The target is a tail assembly chaperone from Actinoplanes rishiriensis, or possibly one domain of it. The site was a largely helical surface with adjoining loops, and the binder was a 119-residue nanobody.

Target: MPSFSLDDIRCAAEAKYGSTDIDLGSRIVKLLNPLRLPKTRRLALVAVQEKLNTEGADQEALLSEALTLVAESSPAAKALMSAVGDDLAVLVEIFARYSEGTQAGEASPSAG

Starting nanobody: EVQLQESGGGLVQAGGSLRLSCAASGRARGAQFNGWFRQAPGKEREFVAEIFRLNDRTYYADSVKGRFTISRDNAKNTVYLQMNSLKPEDTAVYYCAARGLFSFDFDYWGQGTQVTVSS

A model of the two together, with the target as the first chain:
Amino acid sequence: MPSFSLDDIRCAAEAKYGSTDIDLGSRIVKLLNPLRLPKTRRLALVAVQEKLNTEGADQEALLSEALTLVAESSPAAKALMSAVGDDLAVLVEIFARYSEGTQAGEASPSAG
Amino acid sequence: EVQLQESGGGLVQAGGSLRLSCAASGRARGAQFNGWFRQAPGKEREFVAEIFRLNDRTYYADSVKGRFTISRDNAKNTVYLQMNSLKPEDTAVYYCAARGLFSFDFDYWGQGTQVTVSS
């Protein structure tokens, strides 16, 4: 008779929907899979997503907001943002890696 | 409502080239990733290529690296797949797909276009 503890179910979710870990040298900042976020933060991420392609969009502000939404904690988000500084290209690359880590297994991980 | 439309499929001899196009409309235009998948008869659908619109970073399946190139024209909301040095095993229905940066799966799919590579 199958019975599943909630802790076992949580461990399975953690294994499948792992974080993207950014190594700053002094610490590791964890960016959480969207499925591990509260609903309010998931809805905020959808709003960011819908604005990113619009003409005149402030992509740095939008991606910085997304960082605060997906980071494991506010101090972690601040540490990563401080390390990135005003470098939009680095911020974009962080989210490229984040998306690779959250993608189901249909996409190849290799860059082309 | 169709938001991704493929074109450019057809019959081509082995060693030849073909260029697929995927036009996006509606909400699919807001996606940050555009990709191509293919499905041969009796096989599971497989990933071919993907492009990240914010920095044009590209991703390819090992089976197509060096032969296929994904690109986009932002002004036309169109994504291309240039297929060179085609082989009979590239024969499949090719689907374009799109997803947002924070989406778990591809949310938008085209109807598919047939590519047939004769030996």

Numbering is sequential along each chain, not by an antibody scheme, and all mutations were in the nanobody. Nothing was assayed, so every structure and effect on binding here is a computed prediction.

## Mutant 1: Phe52Ile

Phe52Ile was predicted to weaken binding greatly. Phe52 in CDR2 had rested against the target's Ala96, and the mutant could not be placed reliably. A shorter, branched side chain may have covered that patch poorly.

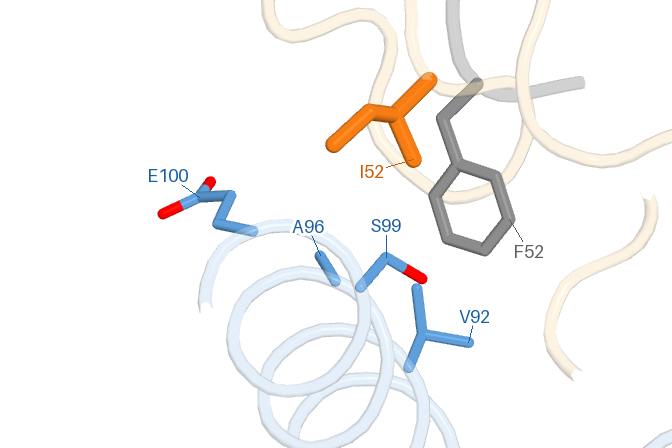
Phe52Ile near target Val92 and Ala96, with the old side chain gray, the new one orange and target residues blue. The close-ups each come from a single predicted structure, whose polar contacts are dashed; the text counts only contacts that most of the models share.

## Mutant 2: Leu54Ile

The computed verdict on Leu54Ile was much reduced binding. Both side chains at this CDR2 position leaned on the target's Val92, so the contacts did not explain the drop.

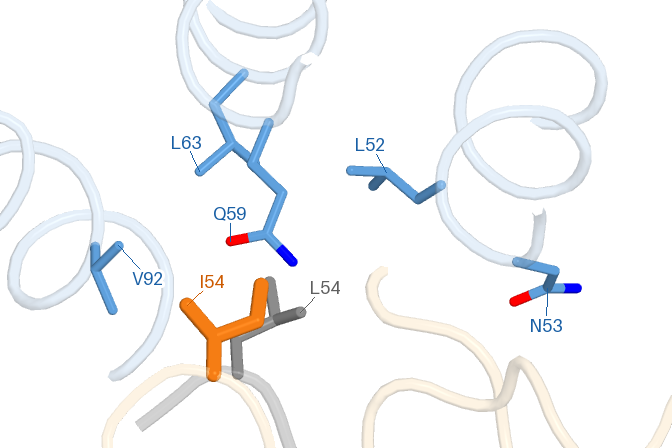
Leu54Ile near target Leu63 and Val92.

## Mutant 3: Gln32Phe

Incorporating Gln32Phe cut predicted affinity sharply. Gln32 in CDR1 had touched the target's Leu52 and hydrogen-bonded to its Asn53 and Gln49 backbone. A phenyl ring can make neither bond, which may be why no dependable pose emerged.

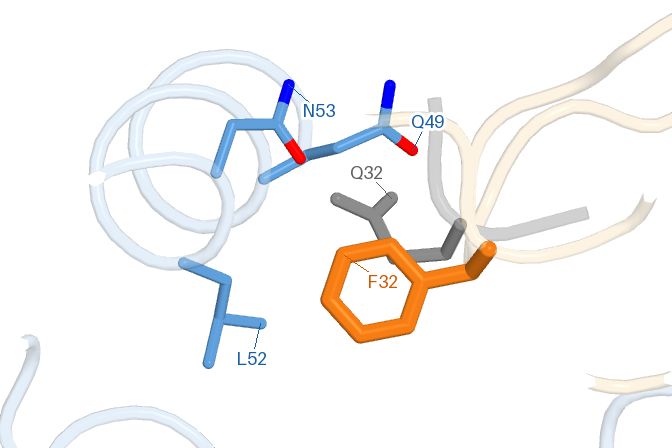
Gln32Phe near target Gln49, Leu52 and Asn53.

## Mutant 4: Thr58Phe

The binder carrying Thr58Phe underperformed the best design so far in modelled binding. Thr58 in CDR2 had no stable partner, whereas phenylalanine met the target's terminal Gly112 through packing and a backbone hydrogen bond. However, CDR1 residues 29 to 31 lost their backbone bonds to target Asn53, probably a poor trade.

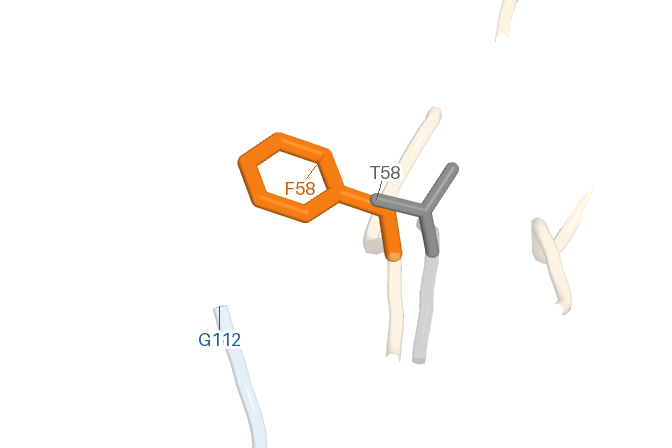
Thr58Phe near target Gly112.

## Mutant 5: Ser103Asp

Ser103Asp made the modelled binder far less sticky. Ser103 in CDR3 had only grazed the target's Gln49, and aspartate merely brushed that residue and target Thr102. Binder Gln32 lost its bond to the Gln49 backbone, so the partnerless charge may have disturbed its surroundings.

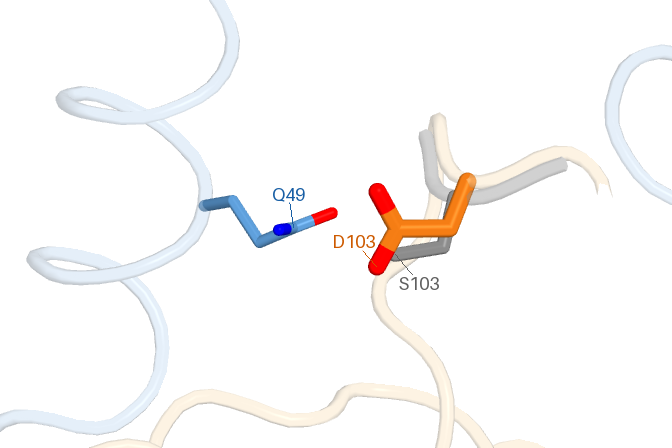
Ser103Asp near target Gln49.

## Mutant 6: Asp105Gly

Asp105Gly was expected to strengthen binding. Asp105 in CDR3 had hardly reached the target's Ala104. With glycine there, the backbones of binder residues 103 and 105 both hydrogen-bonded to target Gln103, suggesting that the loop could settle closer. This became the best design so far.

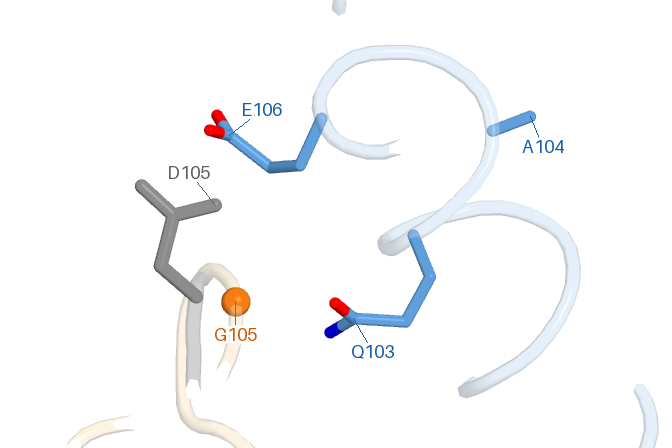
Asp105Gly near target Gln103, Ala104 and Glu106.

## Mutant 7: Leu54Tyr

The predicted verdict on Leu54Tyr was reduced binding. Leu54 now sat only loosely among the target's Asn53, Gln59, Leu63 and Val92. Tyrosine packed against Gln59 and Val92 and hydrogen-bonded to Gln59, but CDR1's three backbone bonds to Asn53 disappeared, perhaps the price of fitting the ring.

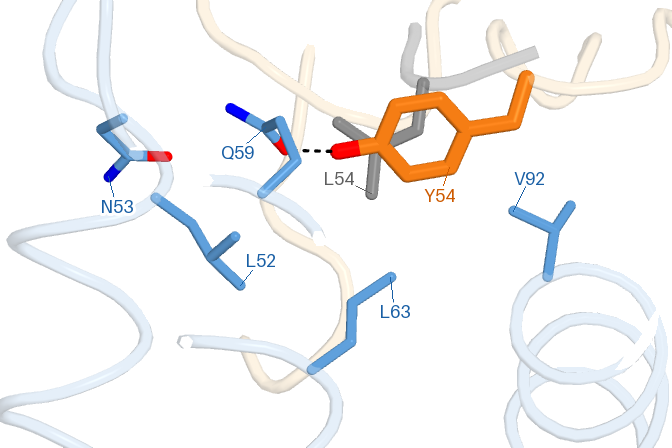
Leu54Tyr near target Asn53, Gln59, Leu63 and Val92.

## Mutant 8: Leu101Tyr

Incorporating Leu101Tyr lowered computed affinity. Leu101 in CDR3 had lain against the target's Phe95. Tyrosine also reached target Leu52, Leu63 and Ala96 and made a backbone bond to Gln49. Again CDR1's backbone let go of Asn53, which the extra packing apparently could not offset.

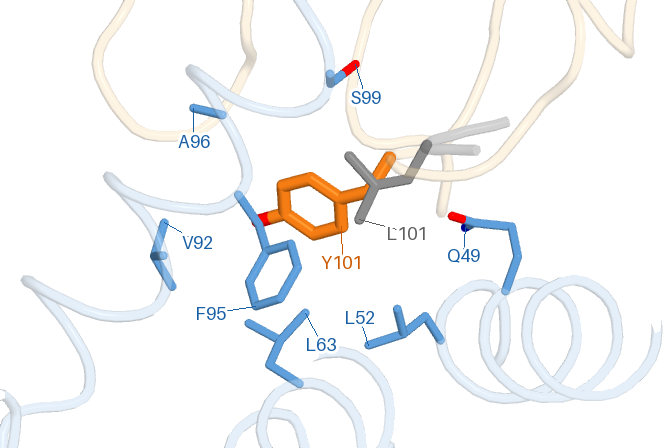
Leu101Tyr near target Gln49, Leu52, Leu63, Phe95 and Ala96.

## Mutant 9: Phe52Met

With Phe52Met, the binder fell short of the best design so far in predicted binding. Phenylalanine had covered the target's Val92 and Ala96, while methionine kept only Ala96. CDR3 gained some contacts, but CDR1's backbone bonds to target Asn53 were lost.

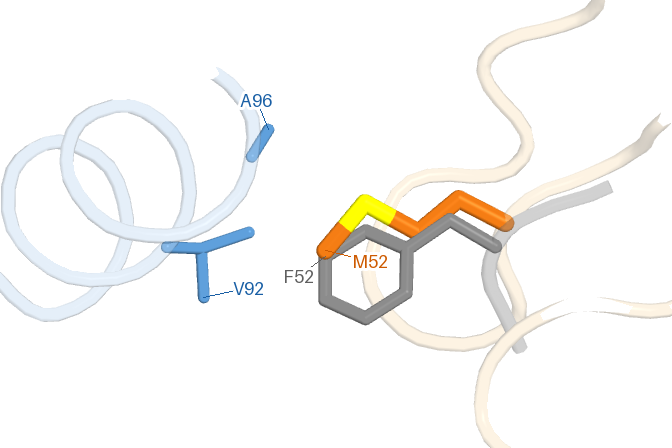
Phe52Met near target Val92 and Ala96.

## Mutant 10: Arg29Gln

Arg29Gln left the modelled binder about as sticky as before and was not kept. This CDR1 position bonded to the target's Asn53 through its backbone, which glutamine did equally well.

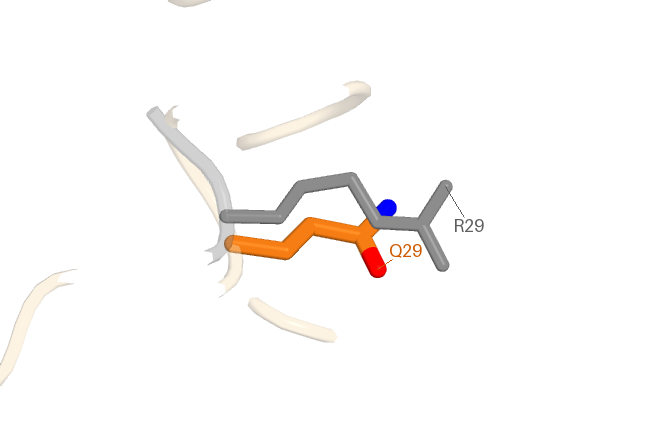
Arg29Gln, with no target residue close enough to draw.

## Mutant 11: Phe52Leu

Phe52Leu was predicted to weaken binding severely. Leucine held the target's Ala96 but not Val92, and CDR1 lost two bonds to target Asn53 and one to Gln49. Alongside isoleucine and methionine, this suggested that position 52 needed the ring's shape as well as hydrophobicity.

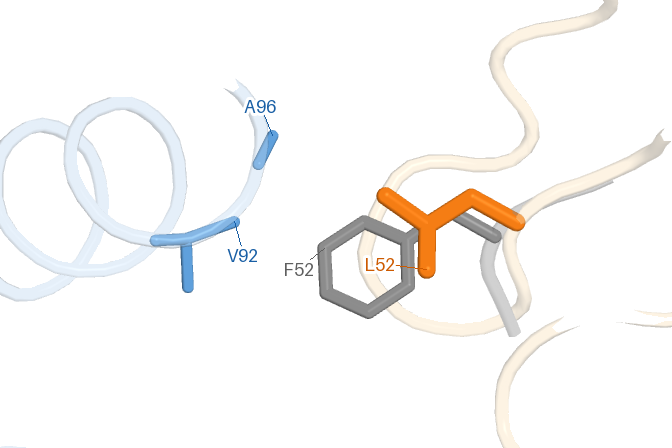
Phe52Leu near target Val92 and Ala96.

## Mutant 12: Arg27Leu + Arg57Tyr

The modelled verdict on Arg27Leu + Arg57Tyr was poorer binding. Arg27 in CDR1 had formed a salt bridge with the target's Glu50, and Arg57 in CDR2 with its Glu93 and Glu100, despite the like charge of target Arg97 nearby. Neither replacement found a lasting contact. Lost charge pairing was the likely cause, though the two effects could not be separated.

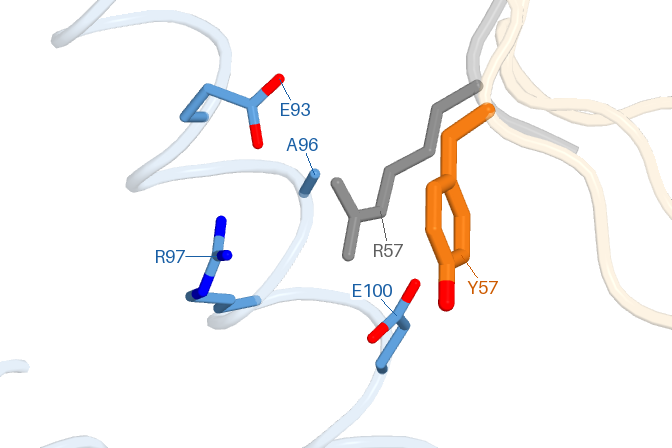
Arg57Tyr near target Glu93, Arg97 and Glu100.

## Mutant 13: Arg53Lys + Gly105Glu

Incorporating Arg53Lys + Gly105Glu reduced expected affinity. Arg53 in CDR2 had packed against the target's Asn53, which lysine scarcely reached. With glutamate at 105, both CDR3 backbone bonds to target Gln103 vanished. That echoed the original aspartate, although either mutation could have been responsible.

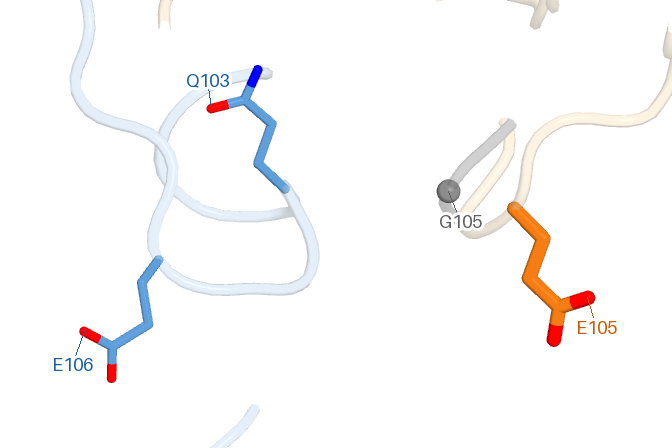
Gly105Glu near target Gln103 and Glu106.

## Mutant 14: Leu54Asp + Arg99Gly

The binder carrying Leu54Asp + Arg99Gly trailed the best design so far by a wide margin in predicted binding. Its pose was too uncertain to read. Aspartate put a charge where leucine had skimmed the target's Leu63 and Val92, while glycine removed a CDR3 side chain that had bonded to target Ser99 and packed against Gln103. Either could have hurt.

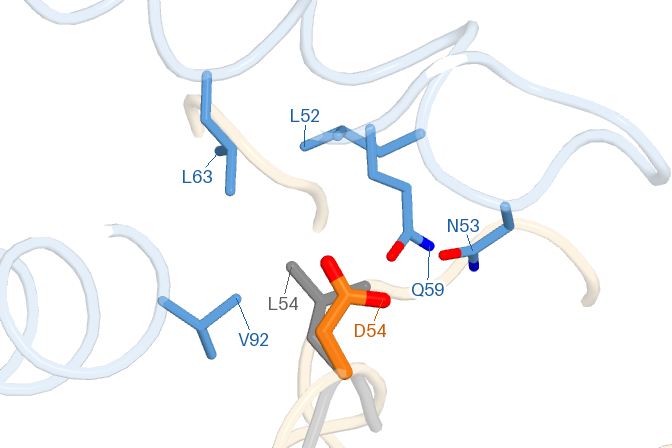
Leu54Asp laid onto the earlier design's pose, near target Leu63 and Val92.

## Mutant 15: Ala31Thr + Gly100Tyr

Ala31Thr + Gly100Tyr made the modelled binder stickier. Thr31 preserved alanine's backbone bond to the target's Asn53, though binder Gln32 lost its own bond there. In CDR3, Tyr100 packed against target Gln49, which glycine had hardly touched, and binder Phe102 joined it. That packing plausibly helped, but neither mutation was tried alone. Both were carried forward.

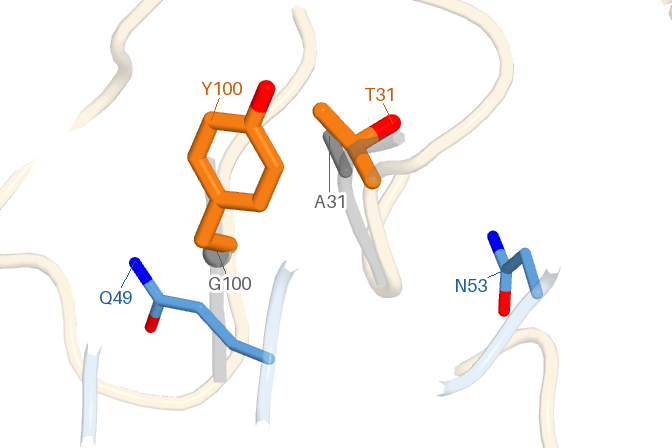
Ala31Thr + Gly100Tyr near target Gln49 and Asn53.

## Mutant 16: Arg99Tyr

Arg99Tyr was expected to weaken binding greatly. Tyrosine kept arginine's packing on the target's Gln103 and added Ala107, but dropped the hydrogen bond to Ser99. CDR2 also lost contacts with target Val92 and Glu100. Arginine's long, flexible hydrogen-bond donor seemed better suited to this polar spot.

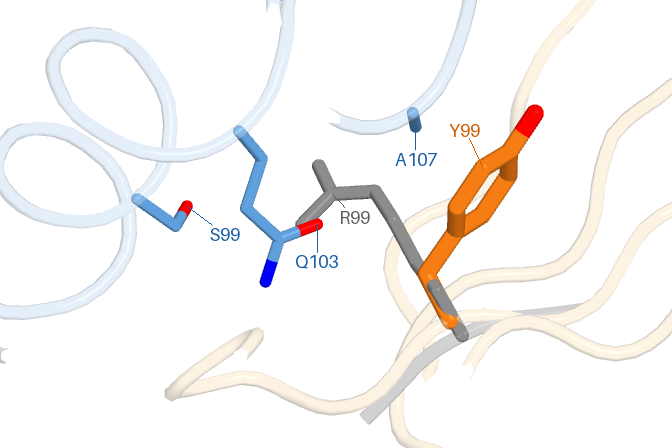
Arg99Tyr near target Ser99, Gln103 and Ala107.

## Mutant 17: Gly30Glu

The computed verdict on Gly30Glu was essentially unchanged binding, and glycine stayed. As at position 29, the bond to the target's Asn53 came from the backbone and survived the swap.

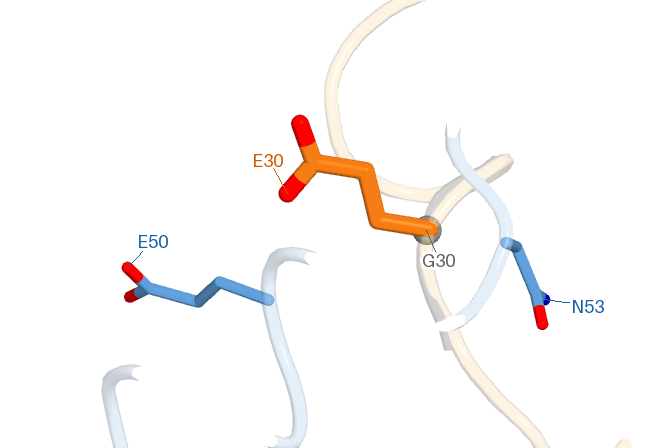
Gly30Glu near target Glu50 and Asn53.

## Mutant 18: Arg29Lys + Phe102Trp

Incorporating Arg29Lys + Phe102Trp lowered predicted affinity steeply. Lys29 retained the backbone bond to the target's Asn53. Phe102 had nestled among target Leu45, Gln49, Ala66, Phe95 and Tyr98. Tryptophan kept these and added Val48 and a bond to the Leu45 backbone, while binder Leu54 left target Val92. Crowding by the larger ring was a plausible but unproven cause, since the mutations came together.

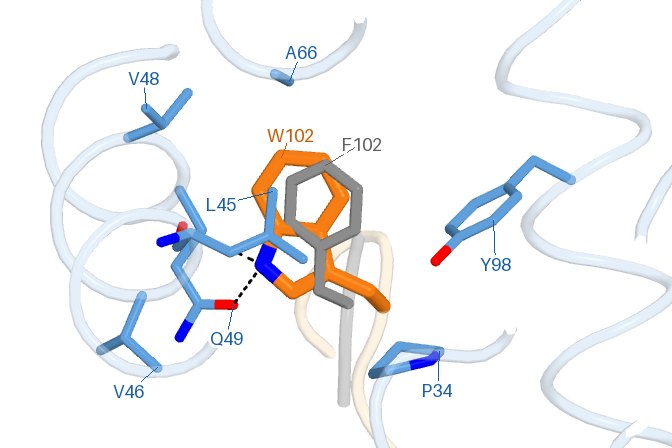
Phe102Trp near target Leu45, Val48, Gln49, Ala66 and Tyr98.

## Mutant 19: Phe33Leu

The binder carrying Phe33Leu outperformed the best design so far in modelled binding. Both side chains at this CDR1 position packed against the target's Ser99, but the pose shifted. Binder Gln32 regained target Asn53, and binder Phe47 and Glu50 engaged target Gln103. Some contacts were lost, including binder Leu54's with target Val92 and Ser103's with Gln103. The smaller side chain perhaps allowed a better overall seating, and it was kept.

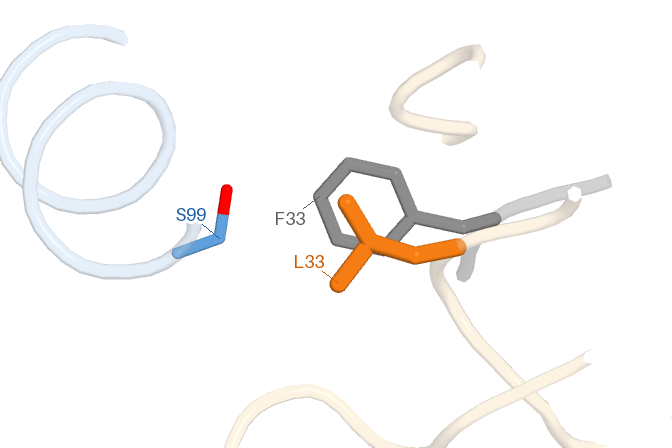
Phe33Leu near target Ser99.

## The resulting design

The best design overall carried Ala31Thr + Phe33Leu + Gly100Tyr + Asp105Gly. It was predicted to bind far better than the starting nanobody, with a confidently modelled interface.

Final nanobody: EVQLQESGGGLVQAGGSLRLSCAASGRARGTQLNGWFRQAPGKEREFVAEIFRLNDRTYYADSVKGRFTISRDNAKNTVYLQMNSLKPEDTAVYYCAARYLFSFGFDYWGQGTQVTVSS

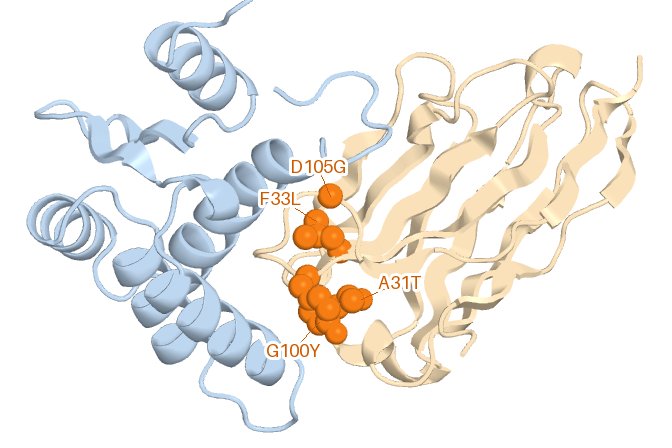
The final complex, with the target pale blue, the binder pale orange and side chains that differ from the start as orange spheres.

## What this target wants

The predictions favored a hydrophobic core, with binder Phe102 among the target's Leu45, Ala66, Val70, Phe95 and Tyr98, Leu101 against target Phe95, and an aromatic Phe52 over target Phe95 and Ala96. Leucine was preferred at binder positions 33 and 54.

Polar contacts surrounded that core. The backbone of binder residues 29 to 31 held target Asn53, with some side-chain freedom, while Gln32 supplied an amide for target Gln49 and Asn53. The favored design also had Arg57 paired with target Glu93, Tyr100 against target Gln49, and Arg99 and a small Gly105 beside target Thr102 and Gln103.

The predictions argued against acidic residues at binder positions 103 and 105, non-aromatic replacements at 52, and larger rings at 54, 101 and possibly 102. Extra local contacts repeatedly failed to pay when CDR1 lost its hold on the target's Asn53.